User: The target is ferrous iron transport protein A from a Gemmatimonadota bacterium.

Target sequence: MADRAEKGHWVDRDQAAPRDITLAEVPLDEEVILIRMDVAGDDLEPLLERGIVPGCRVCPVRHSPAGGPTVYRIDGSLVALRRETASCLCVSTALEAAGVLDPN

Starting nanobody, numbered sequentially along the chain: EVQLQASGGGLVQPGGSLRLSCAASGITLDDYLLSWYRQAPGKQREVVATILGDHFIQYQDSVEGRFTISRDMAKNTVYLQMNSLKPEDTAVYFCNAWDVDPRPIQYWGQGTQVTVSS

Computed backbone of the complex, before any changes:
């Protein structure tokens, strides 16, 4: 019984689900893909105007001291976001996001 | 009202130097991502240098080591010191300030022409 569980299914739930993390949790120099924006409607349009949209590639570049804003690179442009804003942006690794962002 | 006043452009020979200034009013420099952009005729506008606070400075690869971005908080002014100028640095230079909050508050200064030629 135990041998069956260990051997037959190495492509099981250990690789099953992408994890919902926020942009605020991404380590520096790690490129991620924006999946979802959990922001209020009034705050959404400003982010869209900065090019922050689902599908964009985002990389944290530098933290500010004392918990100030973090600089992110989005398609070669730089944007600074406060932690509160970055915490509303759901992201995934580029590998995991490839399956999610090409739905139809 | 926020205003960015860029100045300091001109005609200079290769190898020369210029300092561009961008005087800001209506903002506190520490609250903004401050950049110099340039645009040569027929080319896309490109970022040259960016500064945030005392802790972040980034340069375009082609100008690193020759250009220096800096701030003077007492004068509320951003500078671009350009040394060892080359003909390919010829462009209109613009200063830009982006709010670090999620609002579409972006301010542009008027362009200042830099021409590097014999």
């Amino acid at each position: 019984m135990a041998d069956r569980a260990e051997k037959g299914h190495w492509v099981d739930r250990d690789q099953a689900a992408p994890r919902d993390i926020t942009l605020a949790e991404v380590p520096l120099d790690e490129e991620v893909i924006l999946i979802r924006m959990d922001v209020a409607g009034d705050d959404l349009e400003p982010l869209l105007e900065r090019g922050i949209v689902p599908g964009c590639r985002v990389c944290p570049v530098r933290h500010s001291p004392a918990g100030g804003p973090t600089v992110y690179r989005i398609d070669g442009s730089l944007v600074a976001l406060r932690r509160e804003t970055a915490s509303c942006l759901c992201v995934s690794t580029a590998l995991e996001a490839a399956g999610v962002l090409d739905p139809n | 009202e926020v205003q960015l006043q860029a100045s300091g452009g001109g005609l200079v020979q290769p190898g020369g130097s210029l300092r561009l200034s961008c005087a800001a009013s209506g903002i506190t420099l520490d609250d903004y991502l401050l950049s110099w952009y340039r645009q040569a005729p027929g080319k896309q506008r490109e970022v040259v240098a960016t500064i945030l606070g005392d802790h972040f400075i980034q340069y375009q690869d082609s100008v690193e080591g020759r250009f220096t971005i800096s701030r003077d908080m007492a004068k509320n002014t951003v500078y671009l010191q350009m040394n060892s100028l080359k003909p390919e640095d010829t462009a209109v230079y613009f200063c830009n300030a982006w709010d670090v909050d999620p609002r579409p508050i972006q301010y542009w200064g008027q362009g200042t022409q830099v021409t590097v030629s014999s």

All structures and outcomes here are computed predictions, not measurements. What happens on changing the binder's valine 100 to isoleucine?

Expert: Predicted affinity decreases sharply. Val100, in CDR3, rests against the target's Pro69, Ala80 and Arg82, and with isoleucine there is no reliable pose for the complex. Isoleucine is only one carbon larger, which suggests there is little room to spare.

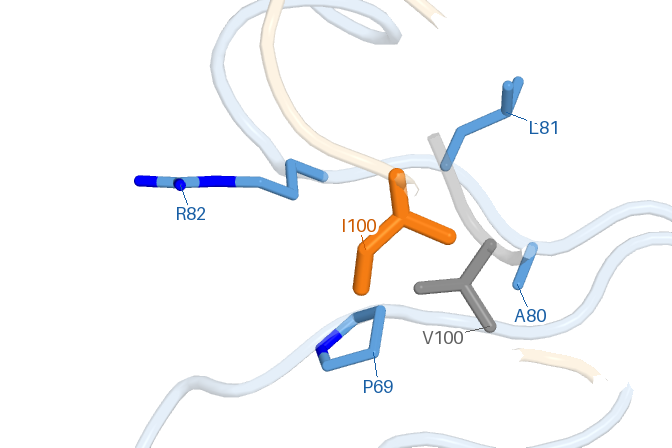
Valine 100 to isoleucine, with the old side chain gray, the new one orange, and target residues Pro69, Ala80, Leu81 and Arg82 blue. The close-ups each come from a single predicted structure, whose polar contacts are dashed; the text goes by what most predictions agree on, which may be fewer bonds.

User: What about phenylalanine 56 to leucine, in CDR2?

Expert: This design comes out far behind the start in the prediction. Phe56 lies against the target's Val61, Arg62, Val71 and Leu78, a largely hydrophobic stretch of strands. The leucine variant cannot be placed with confidence, perhaps because covering that surface takes a broad, flat ring.

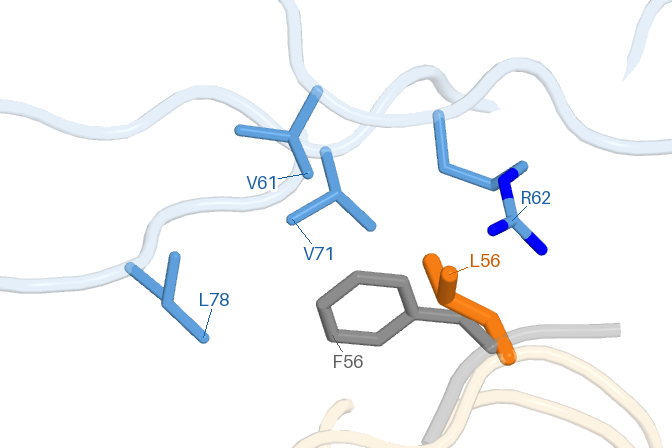
Phenylalanine 56 to leucine, overlaid on the earlier pose beside target Val61, Arg62, Val71 and Leu78.

User: And aspartate 101 to glutamate, in CDR3?

Expert: The modelled interaction gets much weaker. Asp101 touches the target's Arg82 and forms a salt bridge with it. Glutamate keeps the charge but yields no dependable complex, so the reach of the side chain may matter.

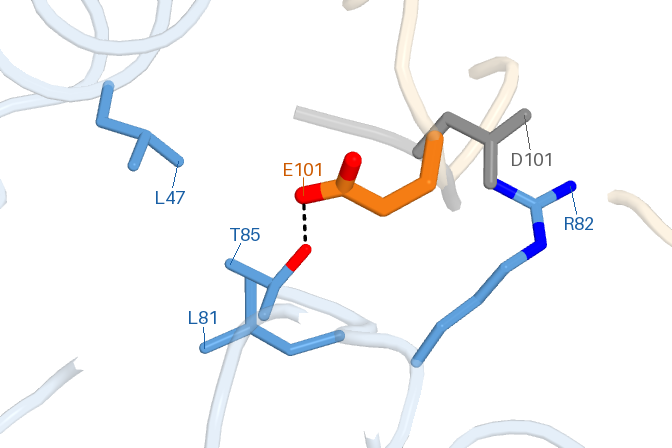
Aspartate 101 to glutamate, with target Leu47, Leu81, Arg82 and Thr85.

User: How does aspartate 101 to glutamine fare?

Expert: It is computed to be strongly unfavorable. A neutral amide cannot reproduce the salt bridge to target Arg82, and the binder's placement becomes uncertain. Both replacements are longer than aspartate, so length could be their shared problem.

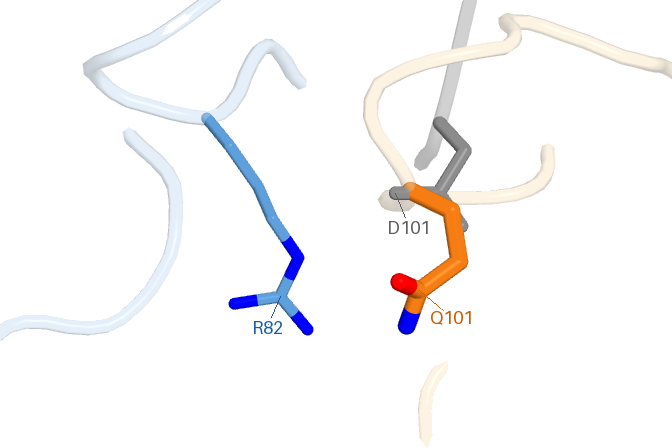
Aspartate 101 to glutamine, next to target Arg82.

User: What does valine 100 to tryptophan do?

Expert: The design is expected to be a much weaker binder than the start. No convincing pose emerges, probably because the space valine occupies between target Pro69, Ala80 and Arg82 cannot hold an indole ring.

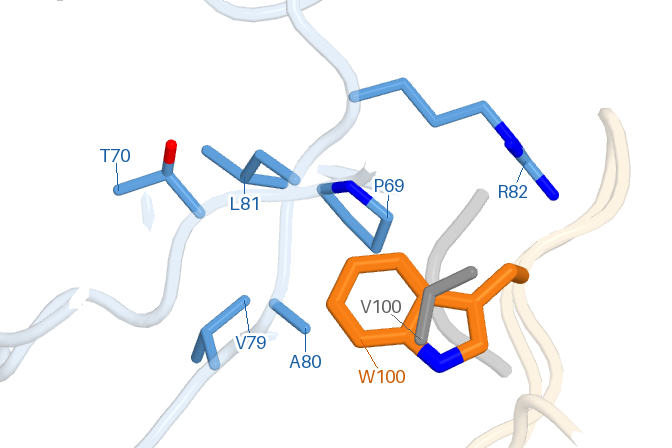
Valine 100 to tryptophan, overlaid on the earlier pose near target Pro69, Ala80, Leu81 and Arg82.

User: How about phenylalanine 56 to histidine?

Expert: Predicted affinity decreases steeply. Phenylalanine's contacts with target Val61, Arg62, Val71 and Leu78 give way to an uncertain arrangement. Histidine is flat but smaller and more polar. Together with the leucine result, this suggests the patch needs both size and hydrophobicity.

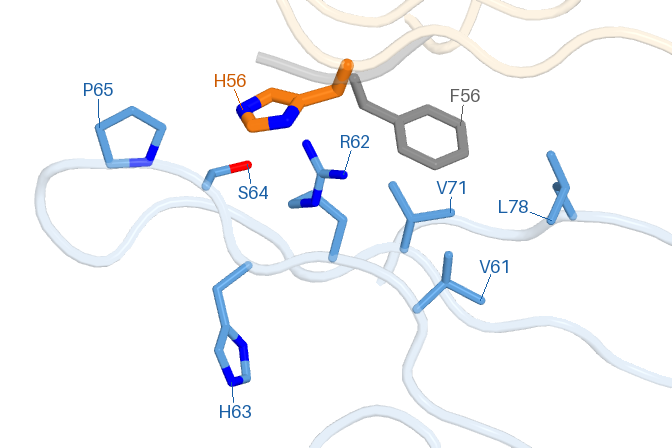
Phenylalanine 56 to histidine, overlaid on the earlier pose by target Val61, Arg62, Val71 and Leu78.

User: In CDR1, what comes of leucine 33 to tryptophan?

Expert: It comes out far behind in the prediction. Leu33 sits against the target's strand residues Leu78 and Val79, whereas the tryptophan design has no trustworthy pose. The larger side chain plausibly holds the two surfaces apart.

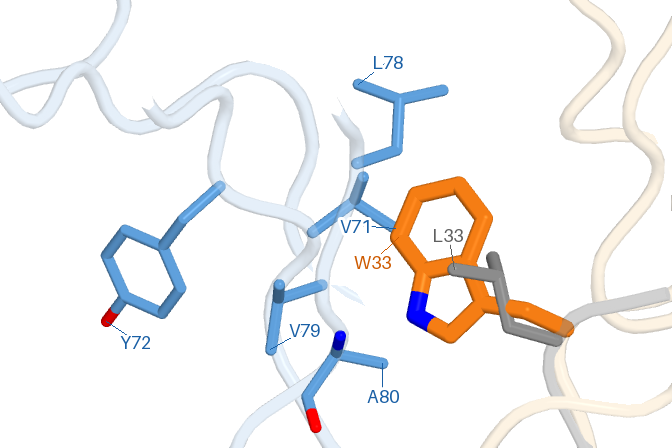
Leucine 33 to tryptophan, overlaid on the earlier pose near target Val71, Leu78, Val79 and Ala80.

User: And valine 100 to alanine?

Expert: Predicted affinity increases, and this design replaces the start as the current lead. Ala100 keeps valine's contacts with target Pro69 and Ala80 and touches Leu81 in place of Arg82. Elsewhere, binder Leu33 reaches target Val71, binder Asn96 gains a hydrogen bond to target Arg50, and binder Trp98 meets target Pro46. A likely reading is that the small methyl group lets the nanobody settle more closely.

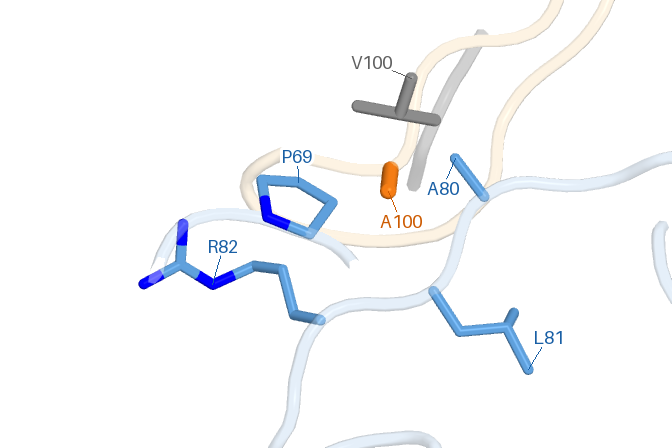
Valine 100 to alanine, with target Pro69, Ala80, Leu81 and Arg82.

User: With Ala100 in place, what about proline 104 to lysine, in CDR3?

Expert: The modelled interaction gets much weaker than the current lead's. Pro104 nestles against the target's helical residues Asp43, Pro46 and Thr85. Lysine could in principle pair with Asp43, but no reliable complex forms. A long, charged side chain may be poorly suited to this partly nonpolar spot.

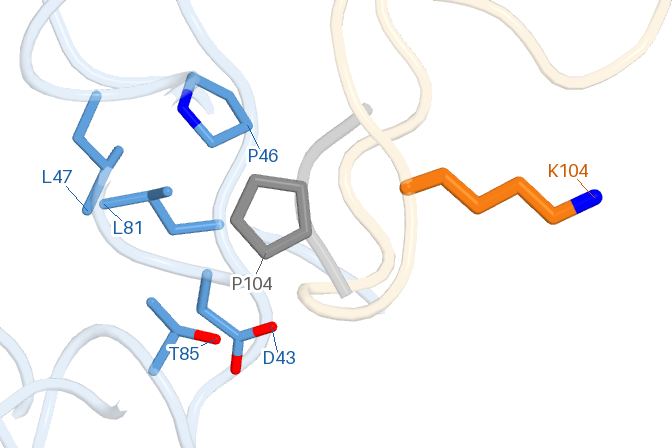
Proline 104 to lysine, overlaid on the earlier pose beside target Asp43, Pro46, Leu47 and Thr85.

User: What happens next door, with arginine 103 to glutamate?

Expert: This substitution is computed to be highly unfavorable. Arg103 lies against the target's Asp43, and reversing its charge leaves the pose in doubt. Since target Asp42 is also nearby, repulsion between acidic groups is a reasonable explanation.

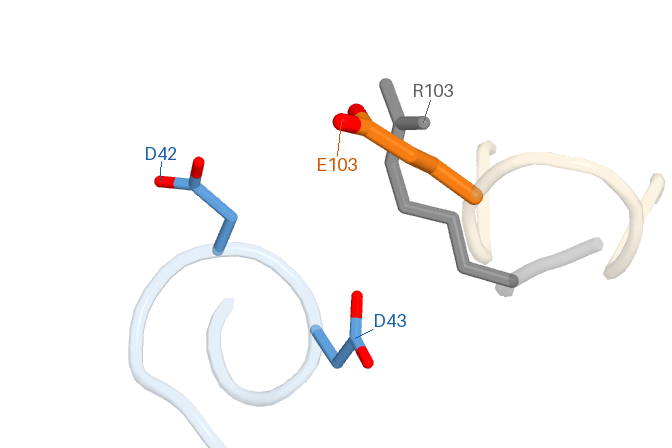
Arginine 103 to glutamate, overlaid on the earlier pose near target Asp42 and Asp43.

User: How does tryptophan 98 to glutamate, also in CDR3, compare?

Expert: It comes out behind the current lead in the prediction. Trp98 spans the target's Pro46, Leu47, Arg50, Val79 and Ala80 and donates a hydrogen bond to the Ala80 backbone. Glu98 touches only Arg50, forming a salt bridge. The hydrogen bonds from binder Tyr37 and Asn96 to that arginine disappear, as does the contact of binder Ala100 with target Leu81. The new charge pair apparently cannot repay those losses.

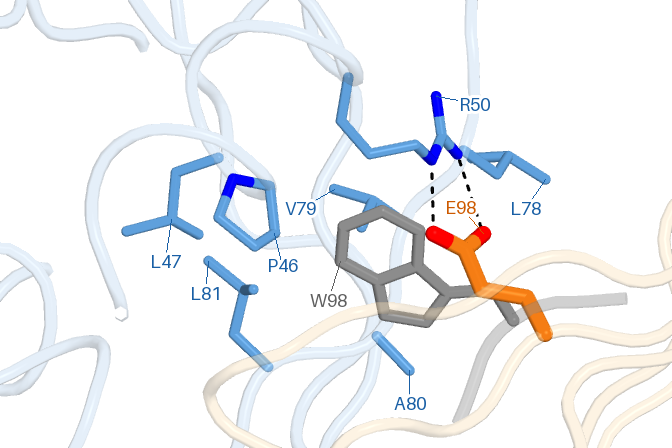
Tryptophan 98 to glutamate, with target Pro46, Leu47, Arg50, Val79 and Ala80.

User: What about glutamine 106 to aspartate?

Expert: The modelled interaction gets much stronger, making this the current lead, with Ala100 and Asp106. Gln106, late in CDR3, hydrogen-bonds to the target's Glu49 and Arg50 and rests against the arginine. Asp106 instead forms a salt bridge with Arg50. It also sits near the like charge of Glu49, but the attraction seems to outweigh that cost.

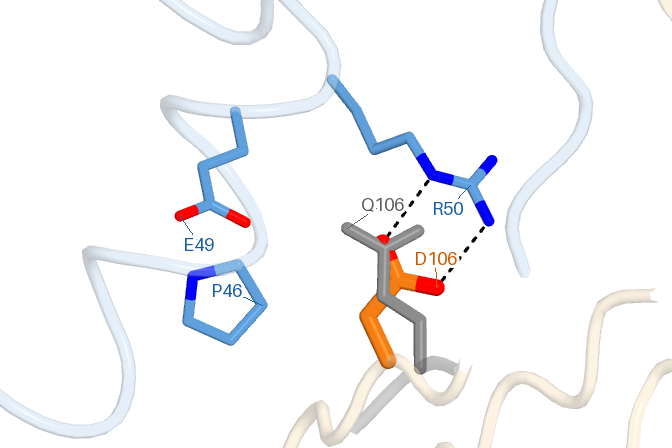
Glutamine 106 to aspartate, with target Pro46, Glu49 and Arg50.

User: On that design, what does alanine 100 to phenylalanine do?

Expert: Predicted affinity decreases greatly. Alanine fits against target Pro69, Ala80 and Leu81, while phenylalanine leaves the binder without a credible placement. As with isoleucine and tryptophan here, crowding is the likely cause.

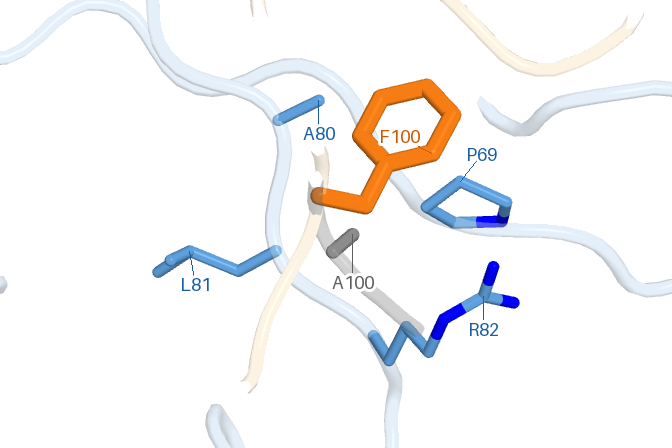
Alanine 100 to phenylalanine, with target Pro69, Ala80, Leu81 and Arg82.

User: And tryptophan 98 to phenylalanine?

Expert: This design is expected to be a far weaker binder. Tryptophan links the target's helix at Pro46, Leu47 and Arg50 to its strand at Val79 and Ala80, and with phenylalanine the complex is poorly defined. The smaller ring covers less surface and cannot hydrogen-bond to the Ala80 backbone. Either difference could be responsible.

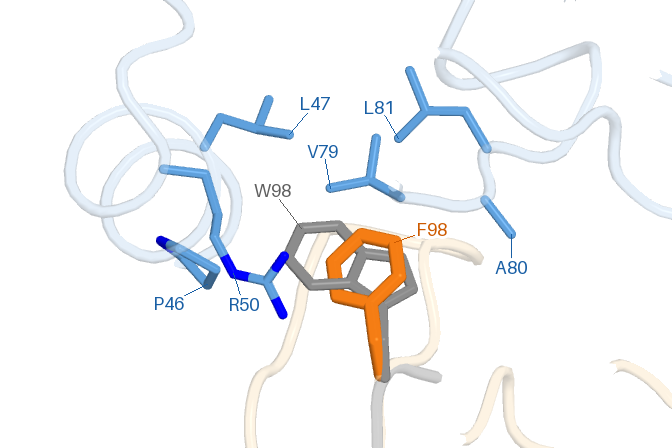
Tryptophan 98 to phenylalanine, overlaid on the earlier pose among target Pro46, Leu47, Arg50, Val79 and Ala80.

User: What comes of asparagine 96 to aspartate, at the base of CDR3?

Expert: It is computed to be unfavorable. Asparagine's hydrogen bond to target Arg50 becomes a salt bridge, and binder Asp101 gains contact with target Arg82, so the contacts do not explain the decline. Possibly, with binder Asp106 already paired to Arg50, another acid gains too little to offset shedding its water.

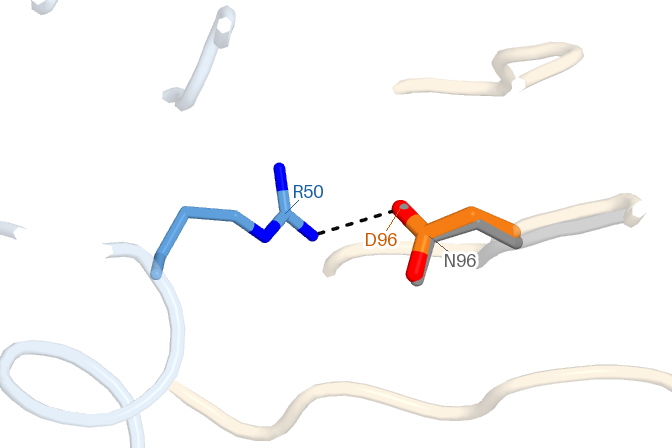
Asparagine 96 to aspartate, next to target Arg50.

User: How about alanine 100 to leucine?

Expert: The design comes out far behind the current lead in the prediction. Alanine's fit against target Pro69, Ala80 and Leu81 is replaced by an unreliable pose. Leucine branches farther from the backbone than isoleucine, so their similar outcomes point to bulk more than branching.

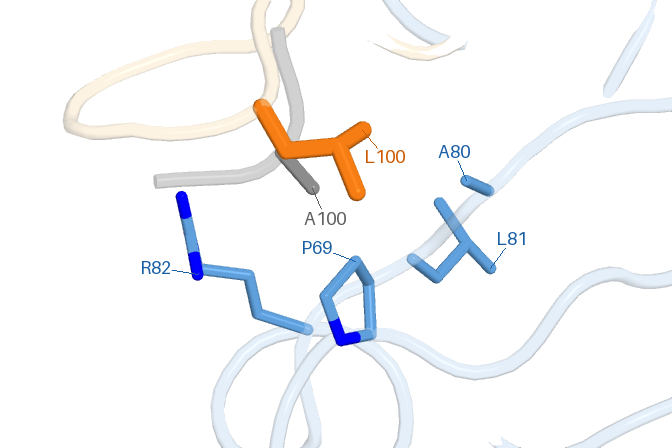
Alanine 100 to leucine, with target Pro69, Ala80, Leu81 and Arg82.

User: What does asparagine 96 to tryptophan do?

Expert: The modelled interaction gets far weaker. The small amide that hydrogen-bonds to target Arg50 is gone, and no clear binding arrangement remains. An indole may crowd the other binder side chains gathered around that arginine.

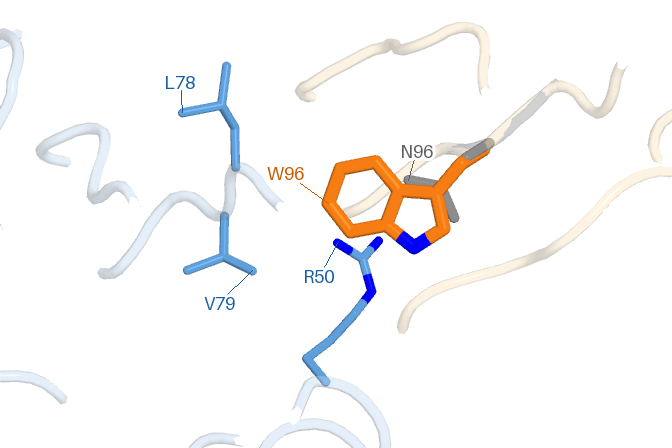
Asparagine 96 to tryptophan, overlaid on the earlier pose near target Arg50, Leu78 and Val79.

User: How does proline 104 to isoleucine fare?

Expert: It comes out ahead in the prediction and joins Ala100 and Asp106 in the current lead. In the preceding lead, Pro104 touches target Pro46, Leu47 and Thr85. Ile104 lies against Asp43, Pro46 and Leu47, and its backbone hydrogen-bonds to Asp43. Binder Trp108 gains contact with target Arg50, and binder Asp101 trades its salt bridge to target Arg82 for simple packing. Binder Leu33 and Trp98 lose touch with target Leu78 and Pro46, respectively.

Proline lacks a backbone NH, so gaining one may help. Lysine has one too, however, which suggests that isoleucine's hydrophobic side chain also matters.

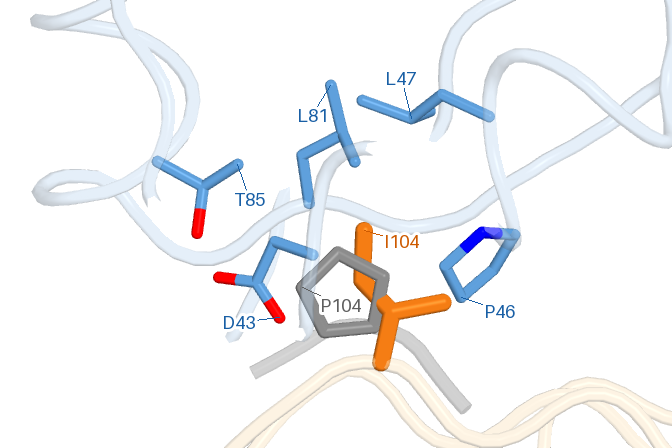
Proline 104 to isoleucine, with target Asp43, Pro46, Leu47 and Thr85.

User: And leucine 52 to alanine, in CDR2?

Expert: Predicted affinity decreases sharply, so the current lead stands. Leu52 only grazes the target's Ser64 and Val71, yet the alanine variant has no dependable pose. Such light contacts do not account for the effect, though leucine might support the shape of the binder's own loops.

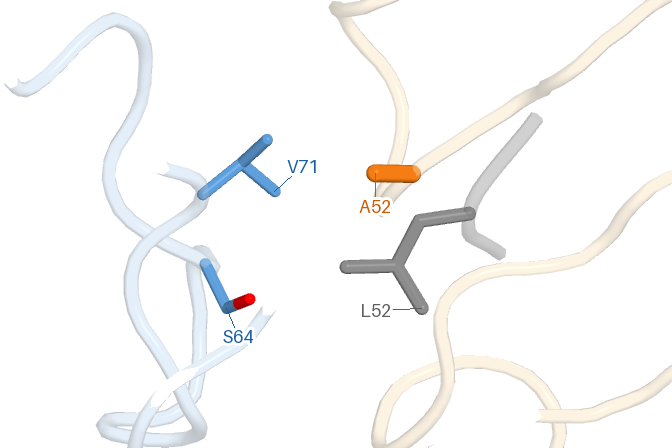
Leucine 52 to alanine, with target Ser64 and Val71.

User: Which design is best overall?

Expert: The one combining valine 100 to alanine, glutamine 106 to aspartate and proline 104 to isoleucine. It has a confidently modelled interface and is expected to be a much stronger binder than the start.

Its sequence: EVQLQASGGGLVQPGGSLRLSCAASGITLDDYLLSWYRQAPGKQREVVATILGDHFIQYQDSVEGRFTISRDMAKNTVYLQMNSLKPEDTAVYFCNAWDADPRIIDYWGQGTQVTVSS

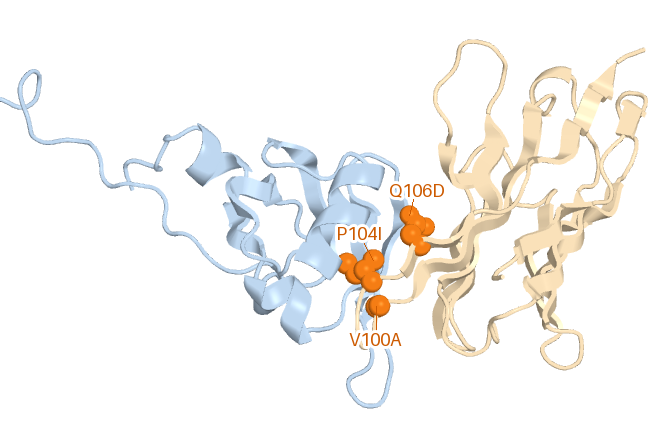
The whole final complex, with the target pale blue, the binder pale orange, and side chains that differ from the start as orange spheres.

User: What does this target want from a binder?

Expert: The predictions favor a CDR3 closely matched to the target's shape. That means tryptophan at 98 to span helix and strand, a small alanine at 100, and hydrophobic isoleucine at 104 against target Pro46 and Leu47. Around target Arg50, they favor a salt bridge from binder Asp106, with neutral hydrogen-bonding partners in Asn96 and framework Tyr37. They also prefer a short aspartate at 101 near target Arg82, and arginine over glutamate at 103.

Along the target's strands, the predictions favor the large nonpolar ring of binder Phe56, with leucines kept at 33 and 52. Binder His55 hydrogen-bonds to target Arg62 and Ser64, and binder Val47 and Thr50 cover target Leu78, though no substitution tests those positions.

The predictions disfavor extra bulk at binder positions 33, 96 and 100, smaller side chains at 52, 56 and 98, longer ones at 101, and lysine at 104. They also caution against adding salt bridges indiscriminately: an acid at 96, 98 or 106 pairs with target Arg50, but predicted affinity increases only with the one at 106.